Q: A lone histidine sits among the charged and hydrophobic residues of a largely helical site on a PKD domain-containing protein from Candidatus Kuenenbacteria bacterium RIFCSPHIGHO2_12_FULL_42_14. What does this site want from a nanobody?

Target: MSDKVKFLEKPYLRLRKAEVKGNSVTIGIEKYVLYDFPLGSGKKADEDREALLHLVKDNFAILIDYWAVDWDYDGLTFKSQWQDLRGLGRKTKIVTTEKEHIYEKVGKHTIAVRVVDIFGNDATATMEVKI

Starting nanobody: QVQLQESGGGLVQPGGSLRLSCTASESLDSFFAVGWYRQISGKERELVARINIYGPRIDYSDSVKGRFTITRDNTKNTVYLQMNSLKRGDTAVYYCNAFQIPRSKLNSIWGQGTQVTVSS

Predicted structure:
């Protein structure tokens, strides 16, 4: 038995460098990497894992259930001010990976991004922008 | 419940061609990928070809590259596998497979399979 202790690999989330034009900021998700797909073991799970891995190489956003942005994160409480969710039922969609926001106040703003994937894992990243 | 219906299998001589069809009971846009696996007698099932529905990727196993072509027709909810230059080693049951990723759940759907026999 090679594994008596189960590793929990946290997802890796990296944001793109913010694009600032006047009071407009565009942010985006550059990478989302999940190191373990909780699909179990066996031939079917291995086939599904291989298929999902290849699809993710084409577009990591397939892993994202939803993501949300807090444009003025206070360091304490995440306030979802915008979100994009994948579809349900008969129609499947892939979330977008970028969002533009227009600030009304000049100054330094902390942006928080939260990603939740199709397996229920989450990851948060922050960045600062100066308007 | 999603169903996949394969057709087009049969007996063919080495060097010949066959075209397999897989028709889904719903729109192909409801899947993330649709493709073909095969099971050669006495071996584990293996990938043959797969189309990513929401991206440009098409995967082929090395053993079929250049000989097999996977295509789709969204108006008929059908994926095709054109198999050219068939070899005796291509003899297998061919299965259609589709992936759905409904919210918070991966769903892998399989057809019943269609026999392809390459023999002189």
């Amino acid at each position: 038995m090679s594994d008596k202790v189960k590793f929990l690999e946290k997802p890796y989330l990296r944001l793109r460098k913010a694009e600032v034009k006047g009071n407009s900021v565009t942010i985006g998700i550059e990478k989302y990497v999940l190191y373990d797909f909780p699909l179990g073991s066996g031939k079917k799970a291995d086939e599904d894992r291989e298929a999902l891995l290849h699809l993710v190489k084409d577009n990591f956003a397939i892993l994202i259930d939803y993501w949300a942005v807090d444009w003025d994160y206070d360091g304490l409480t995440f306030k979802s001010q915008w979100q994009d969710l994948r579809g349900l039922g008969r129609k499947t969609k892939i979330v977008t990976t970028e969002k533009e926001h227009i600030y009304e106040k000049v100054g330094k703003h902390t942006i928080a991004v939260r990603v939740v994937d199709i397996f229920g894992n989450d990851a948060t990243a922050t960045m600062e922008v100066k308007i | 419940q999603v169903q996949l219906q394969e057709s087009g299998g049969g007996l063919v001589q080495p060097g010949g061609s066959l075209r397999l069809s897989c028709t889904a009971s719903e729109s192909l846009d409801s899947f993330f990928a649709v493709g073909w696996y095969r099971q050669i007698s006495g071996k584990e099932r293996e990938l043959v070809a797969r189309i990513n529905i929401y991206g440009p990727r098409i995967d082929y196993s090395d053993s079929v590259k250049g000989r097999f072509t996977i295509t789709r027709d969204n108006t008929k909810n059908t994926v095709y596998l054109q198999m050219n230059s068939l070899k005796r080693g291509d003899t297998a049951v061919y299965y259609c497979n589709a992936f759905q990723i409904p919210r918070s759940k991966l769903n892998s759907i399989w057809g019943q399979g269609t026999q392809v026999t390459v023999s002189s």

A: All structures and substitution effects here come from computational prediction, not measurement. Each mutant is compared with the baseline, the best design so far. Substitutions are always in the nanobody, and numbering is sequential along each chain.

Q: What does P to V at position 56 do? This CDR2 proline rests against target D58.

A: Predicted affinity is far lower, and no reliable binding arrangement emerges. Proline's rigid ring may hold the loop in shape.

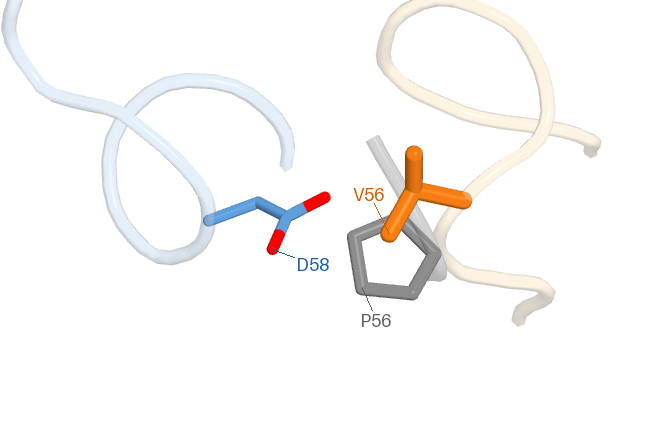
P to V at position 56, overlaid on the baseline pose near target D58, with the old side chain gray, the new orange and target residues blue. Throughout, dashed lines are the polar contacts of just the one model drawn; the text follows the consensus of the predictions, so the two can differ.

Q: And I to Q at position 101, in CDR3? The isoleucine contacts target I62, R86 and I118, and its backbone hydrogen-bonds to R86.

A: This mutant is predicted to bind worse. Glutamine trades those contacts for a hydrogen bond to target T92, probably poor compensation for lost hydrophobic packing.

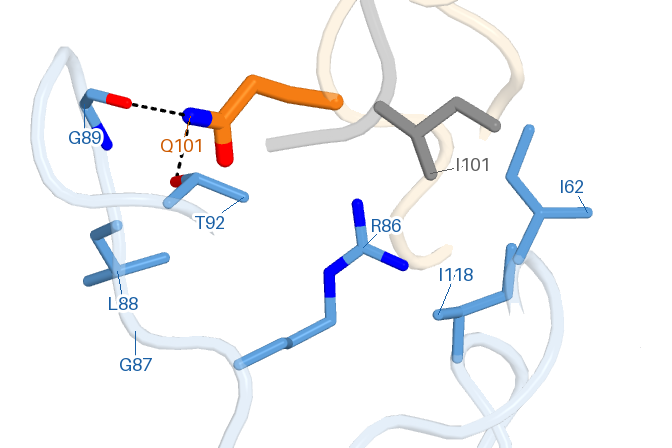
I to Q at position 101, among target I62, R86, T92 and I118.

Q: What about D to N at position 29, where CDR1 grazes target T92?

A: Predicted binding is essentially unchanged, so aspartate stays. Asparagine makes no consistent target contact, suggesting that this charge matters little.

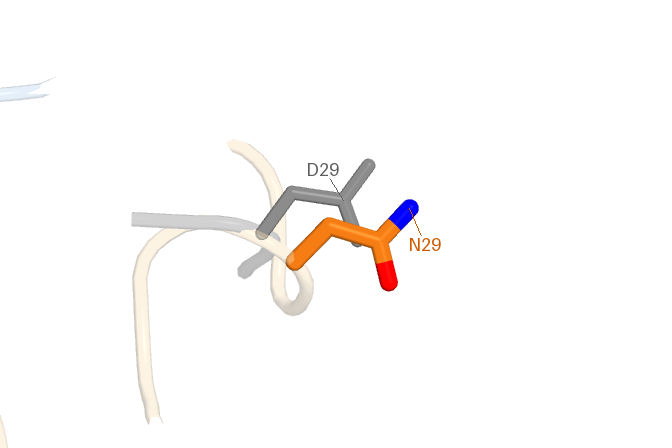
D to N at position 29, with no target residue close enough to draw.

Q: Suppose we combine F to V at position 32, N to Q at 52, I to L at 101 and R to Y at 103? Besides I101's contacts, this involves F32's with target I62, T92 and I94, N52's with target L55 and D58, and R103's with target D65 and L88.

A: Predicted binding is greatly reduced. With no dependable model of the complex, no single substitution can be blamed.

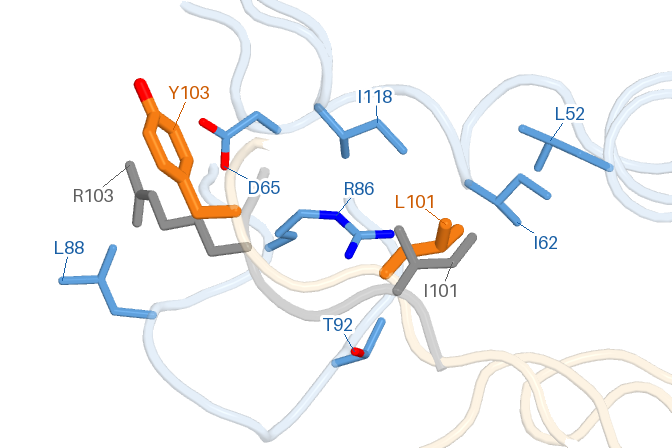
I to L at position 101 and R to Y at 103, near target I62, D65, R86 and L88.

Q: How does S to A at position 108 fare? This CDR3 serine hydrogen-bonds to target D48.

A: It is expected to reduce affinity. Alanine only brushes target K44 and D48, and nanobody W110 loses contact with target E47. The missing hydroxyl is the likely cause.

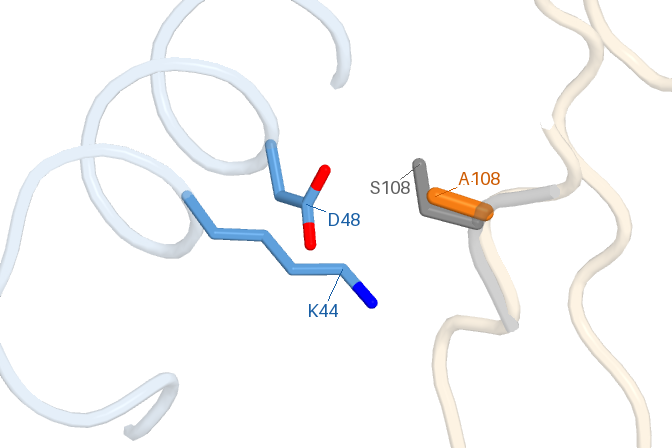
S to A at position 108, beside target K44 and D48.

Q: And F to L at position 32, where the CDR1 ring lies against target I62, T92 and I94?

A: Predicted affinity is higher, and this becomes the baseline. Leucine keeps all three contacts. Nanobody S104 gains a hydrogen bond to target D65 and contact with I118, while nanobody R103 loses its D65 salt bridge and I101 its backbone bond to target R86. A smaller hydrophobic side chain may let the loops settle more comfortably.

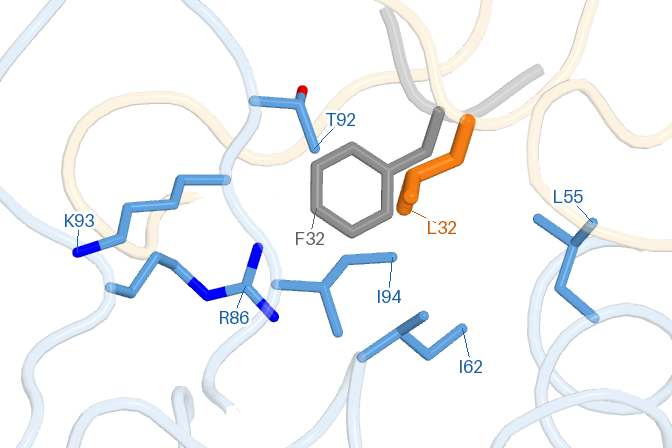
F to L at position 32, among target L55, I62, T92 and I94.

Q: What follows from P to L at position 102, which touches target R90?

A: Predicted binding is about the same, and proline stays. Leucine reaches target K91 as well as R90, apparently to little benefit.

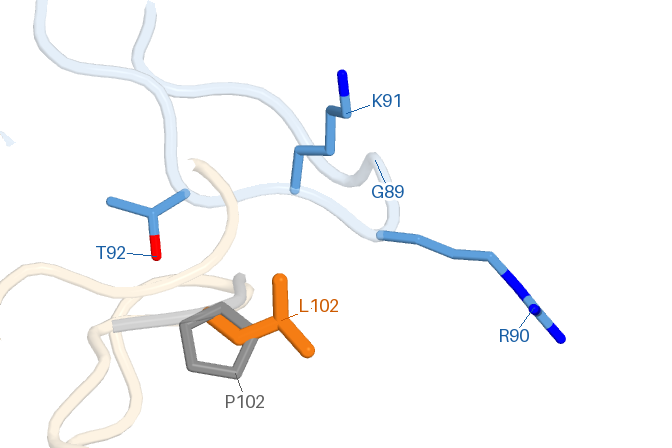
P to L at position 102, near target R90 and K91.

Q: Take S to Y at position 30, R to K at 50, N to Y at 52 and R to H at 57. S30 meets target K91 and T92. The other three cover target E50, A51, H54, L55 and D58, with both arginines forming salt bridges.

A: The mutant is predicted to bind far worse and cannot be placed reliably. Crowding or lost polar contacts along the helix could be responsible.

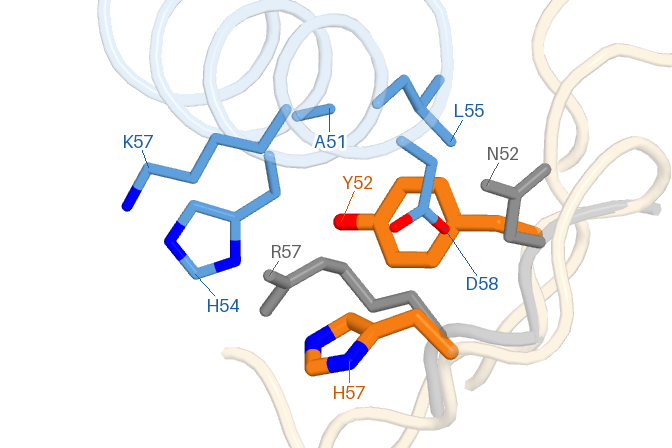
N to Y at position 52 and R to H at 57, overlaid on the baseline pose near target H54, L55 and D58.

Q: What about D to V at position 29, F to S at 31, Y to I at 54 and I to V at 101? The first two skim target T92, and Y54 contacts target I94. I101 now touches target I118 and bonds through its backbone to T92.

A: Predicted affinity is much lower. The binding geometry is uncertain, so contacts cannot explain the loss.

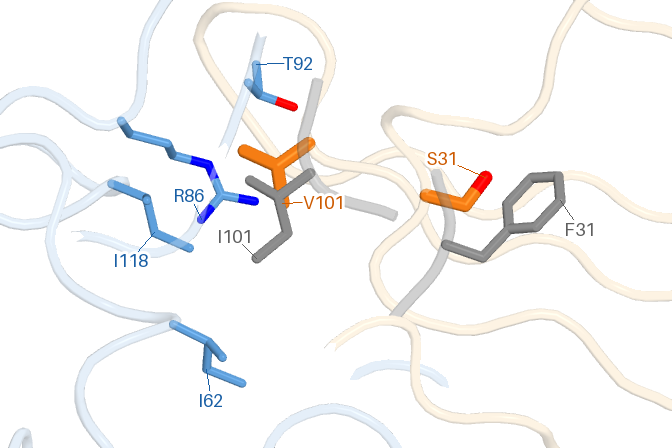
I to V at position 101 and F to S at 31, with target I62, R86, T92 and I118.

Q: How does I to Q at position 101 behave on this baseline, given isoleucine's contacts with target T92 and I118?

A: Predicted binding is again reduced. Glutamine hydrogen-bonds to target R86 and touches T92, but nanobody L32 loses target T92 and I94. A polar group here seems to disturb neighboring packing.

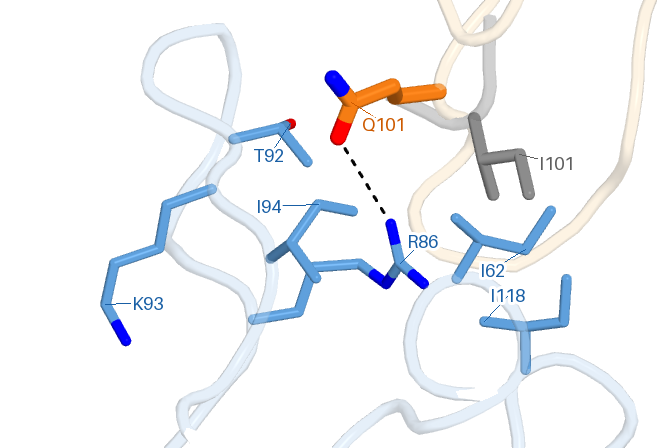
I to Q at position 101, near target R86, T92, I94 and I118.

Q: And I to P at position 101, starting from those same contacts?

A: This is also expected to reduce affinity. Proline leans on target R86, and nanobody L32 loses the same two contacts. Proline lacks isoleucine's reach and backbone NH, either of which may matter.

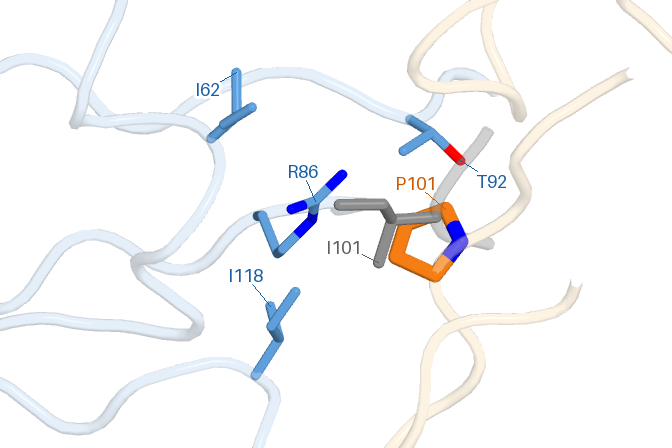
I to P at position 101, among target I62, R86, T92 and I118.

Q: What does S to Q at position 108 do, where serine bonds to target D48?

A: Predicted affinity is far lower, with no convincing bound arrangement. Glutamine can form hydrogen bonds but may be too long here.

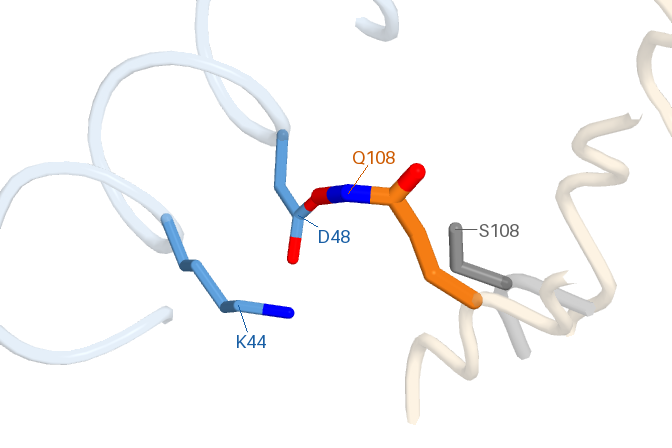
S to Q at position 108, beside target K44 and D48.

Q: And S to N at position 108, replacing that same partner of target D48?

A: It too is predicted to bind much worse. Asparagine only grazes D48, and the salt bridges from nanobody R45 and R50 to target E47 and E50 disappear. Serine's particular geometry seems to count for more than polarity alone.

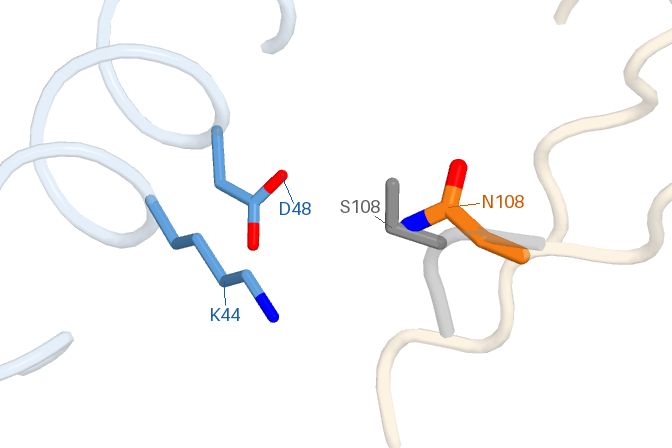
S to N at position 108, beside target K44 and D48.

Q: Consider A to V at position 33, I to Y at 101, L to R at 106 and S to K at 108. On the target, the old residues respectively meet L55; T92 and I118; L39 and D48; and D48.

A: Predicted binding is sharply reduced, leaving no trustworthy pose. Four larger side chains may overcrowd the interface, although their effects cannot be separated.

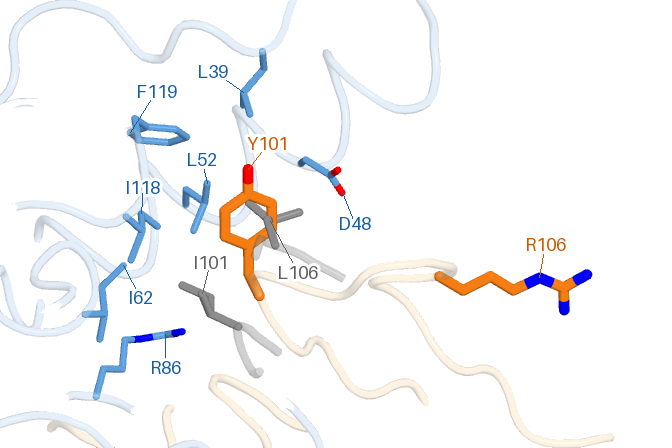
I to Y at position 101 and L to R at 106, near target L39, D48, R86 and I118.

Q: What of D to L at position 29, G to R at 55, L to V at 106 and S to V at 108? The first two lightly touch target T92 and D58, respectively. The others share target D48, with L106 also reaching target L39.

A: Together they are expected to reduce affinity greatly, and the complex is poorly defined. Losing serine probably contributes, given the single substitutions at 108.

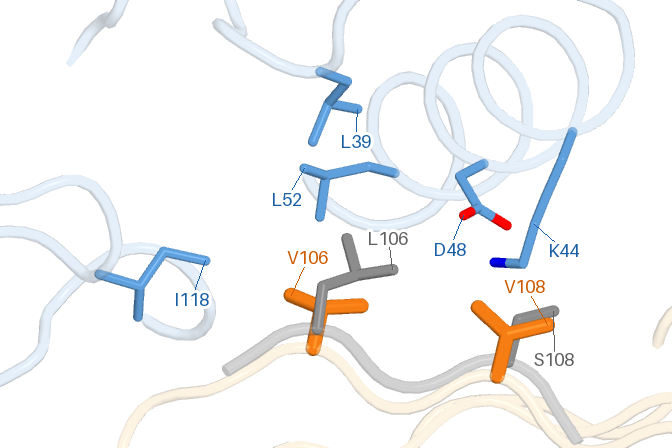
L to V at position 106 and S to V at 108, overlaid on the baseline pose near target L39, K44 and D48.

Q: And P to R at position 102, where proline sits against target R90?

A: Predicted binding is roughly unchanged, so the baseline stands. Arginine touches R90 and hydrogen-bonds to its backbone, but repulsion between the positive charges may cancel any gain.

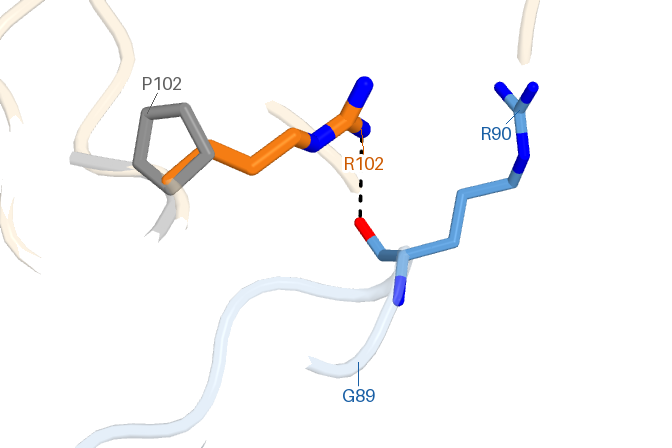
P to R at position 102, beside target G89 and R90.

Q: How about G to I at position 55, R to Y at 57, S to Y at 104 and L to F at 106? G55 skims target D58, while R57 salt-bridges to it and contacts target H54. S104 meets target D65 and I118, and L106 meets target L39 and D48.

A: Predicted affinity is far lower. The new side chains additionally reach target N59, F119, G120 and L52, but the nanobody shifts. The D58 salt bridge goes, as do CDR1 contacts with target T92 and I94. Added bulk may pry CDR1 away.

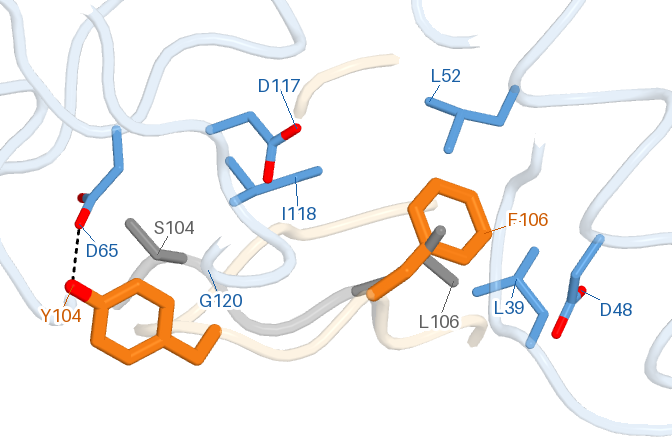
S to Y at position 104 and L to F at 106, near target L39, L52, D65 and I118.

Q: What about F to L at position 31, A to Q at 33, R to S at 57 and S to G at 104? F31 brushes target T92, and A33 touches target L55. R57 engages target H54 and D58, and S104 engages target D65 and I118.

A: Predicted binding is improved, and all four enter the baseline. Q33 lies against target A51 and L55 and hydrogen-bonds to A51's backbone. S57 gives up the salt bridge but touches target H54 and hydrogen-bonds to D58. L31 and G104 make little or no target contact. A closer fit along the helix is plausible, but no substitution can take individual credit.

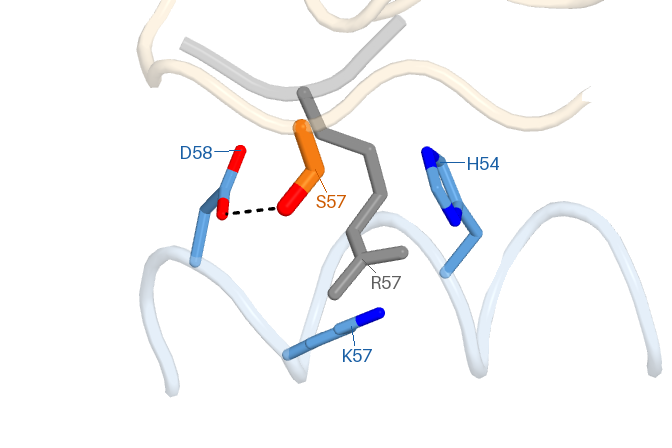
R to S at position 57, beside target H54, K57 and D58.

Q: Which design is best overall?

A: That one, which is predicted to bind far better than the start. It carries F to L at positions 31 and 32, A to Q at 33, R to S at 57 and S to G at 104.

Final nanobody: QVQLQESGGGLVQPGGSLRLSCTASESLDSLLQVGWYRQISGKERELVARINIYGPSIDYSDSVKGRFTITRDNTKNTVYLQMNSLKRGDTAVYYCNAFQIPRGKLNSIWGQGTQVTVSS

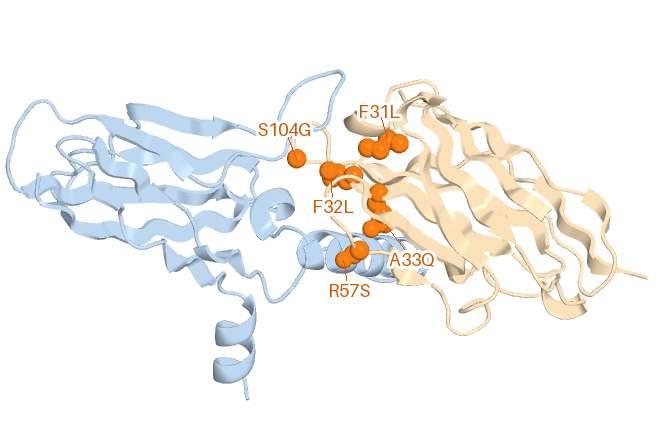
The final complex, with the target pale blue, the nanobody pale orange and side chains that differ from the start as orange spheres.

Q: So what does this target want from a binder?

A: The predictions favor moderately sized hydrophobic side chains at its nonpolar patches: leucine at 32 against target L55, I62, T92 and I94, and isoleucine at 101 against target R86 and I118. Along the helix, they favor keeping nanobody P56, and the best design adds Q33 and S57, supported only as part of a group. Nanobody N52 hydrogen-bonds to target D58, nanobody F99 covers target A51, L52 and L55, and framework E44 and R45 pair with target K43 and E47, though none is tested alone.

Serine is preferred at 108, even though its bond to target D48 is not evident in the final model. Positions 29 and 102 tolerate the single substitutions tried, without gain. The predictions argue against valine at 56, glutamine or proline at 101, replacing serine at 108, and adding several bulky side chains at once.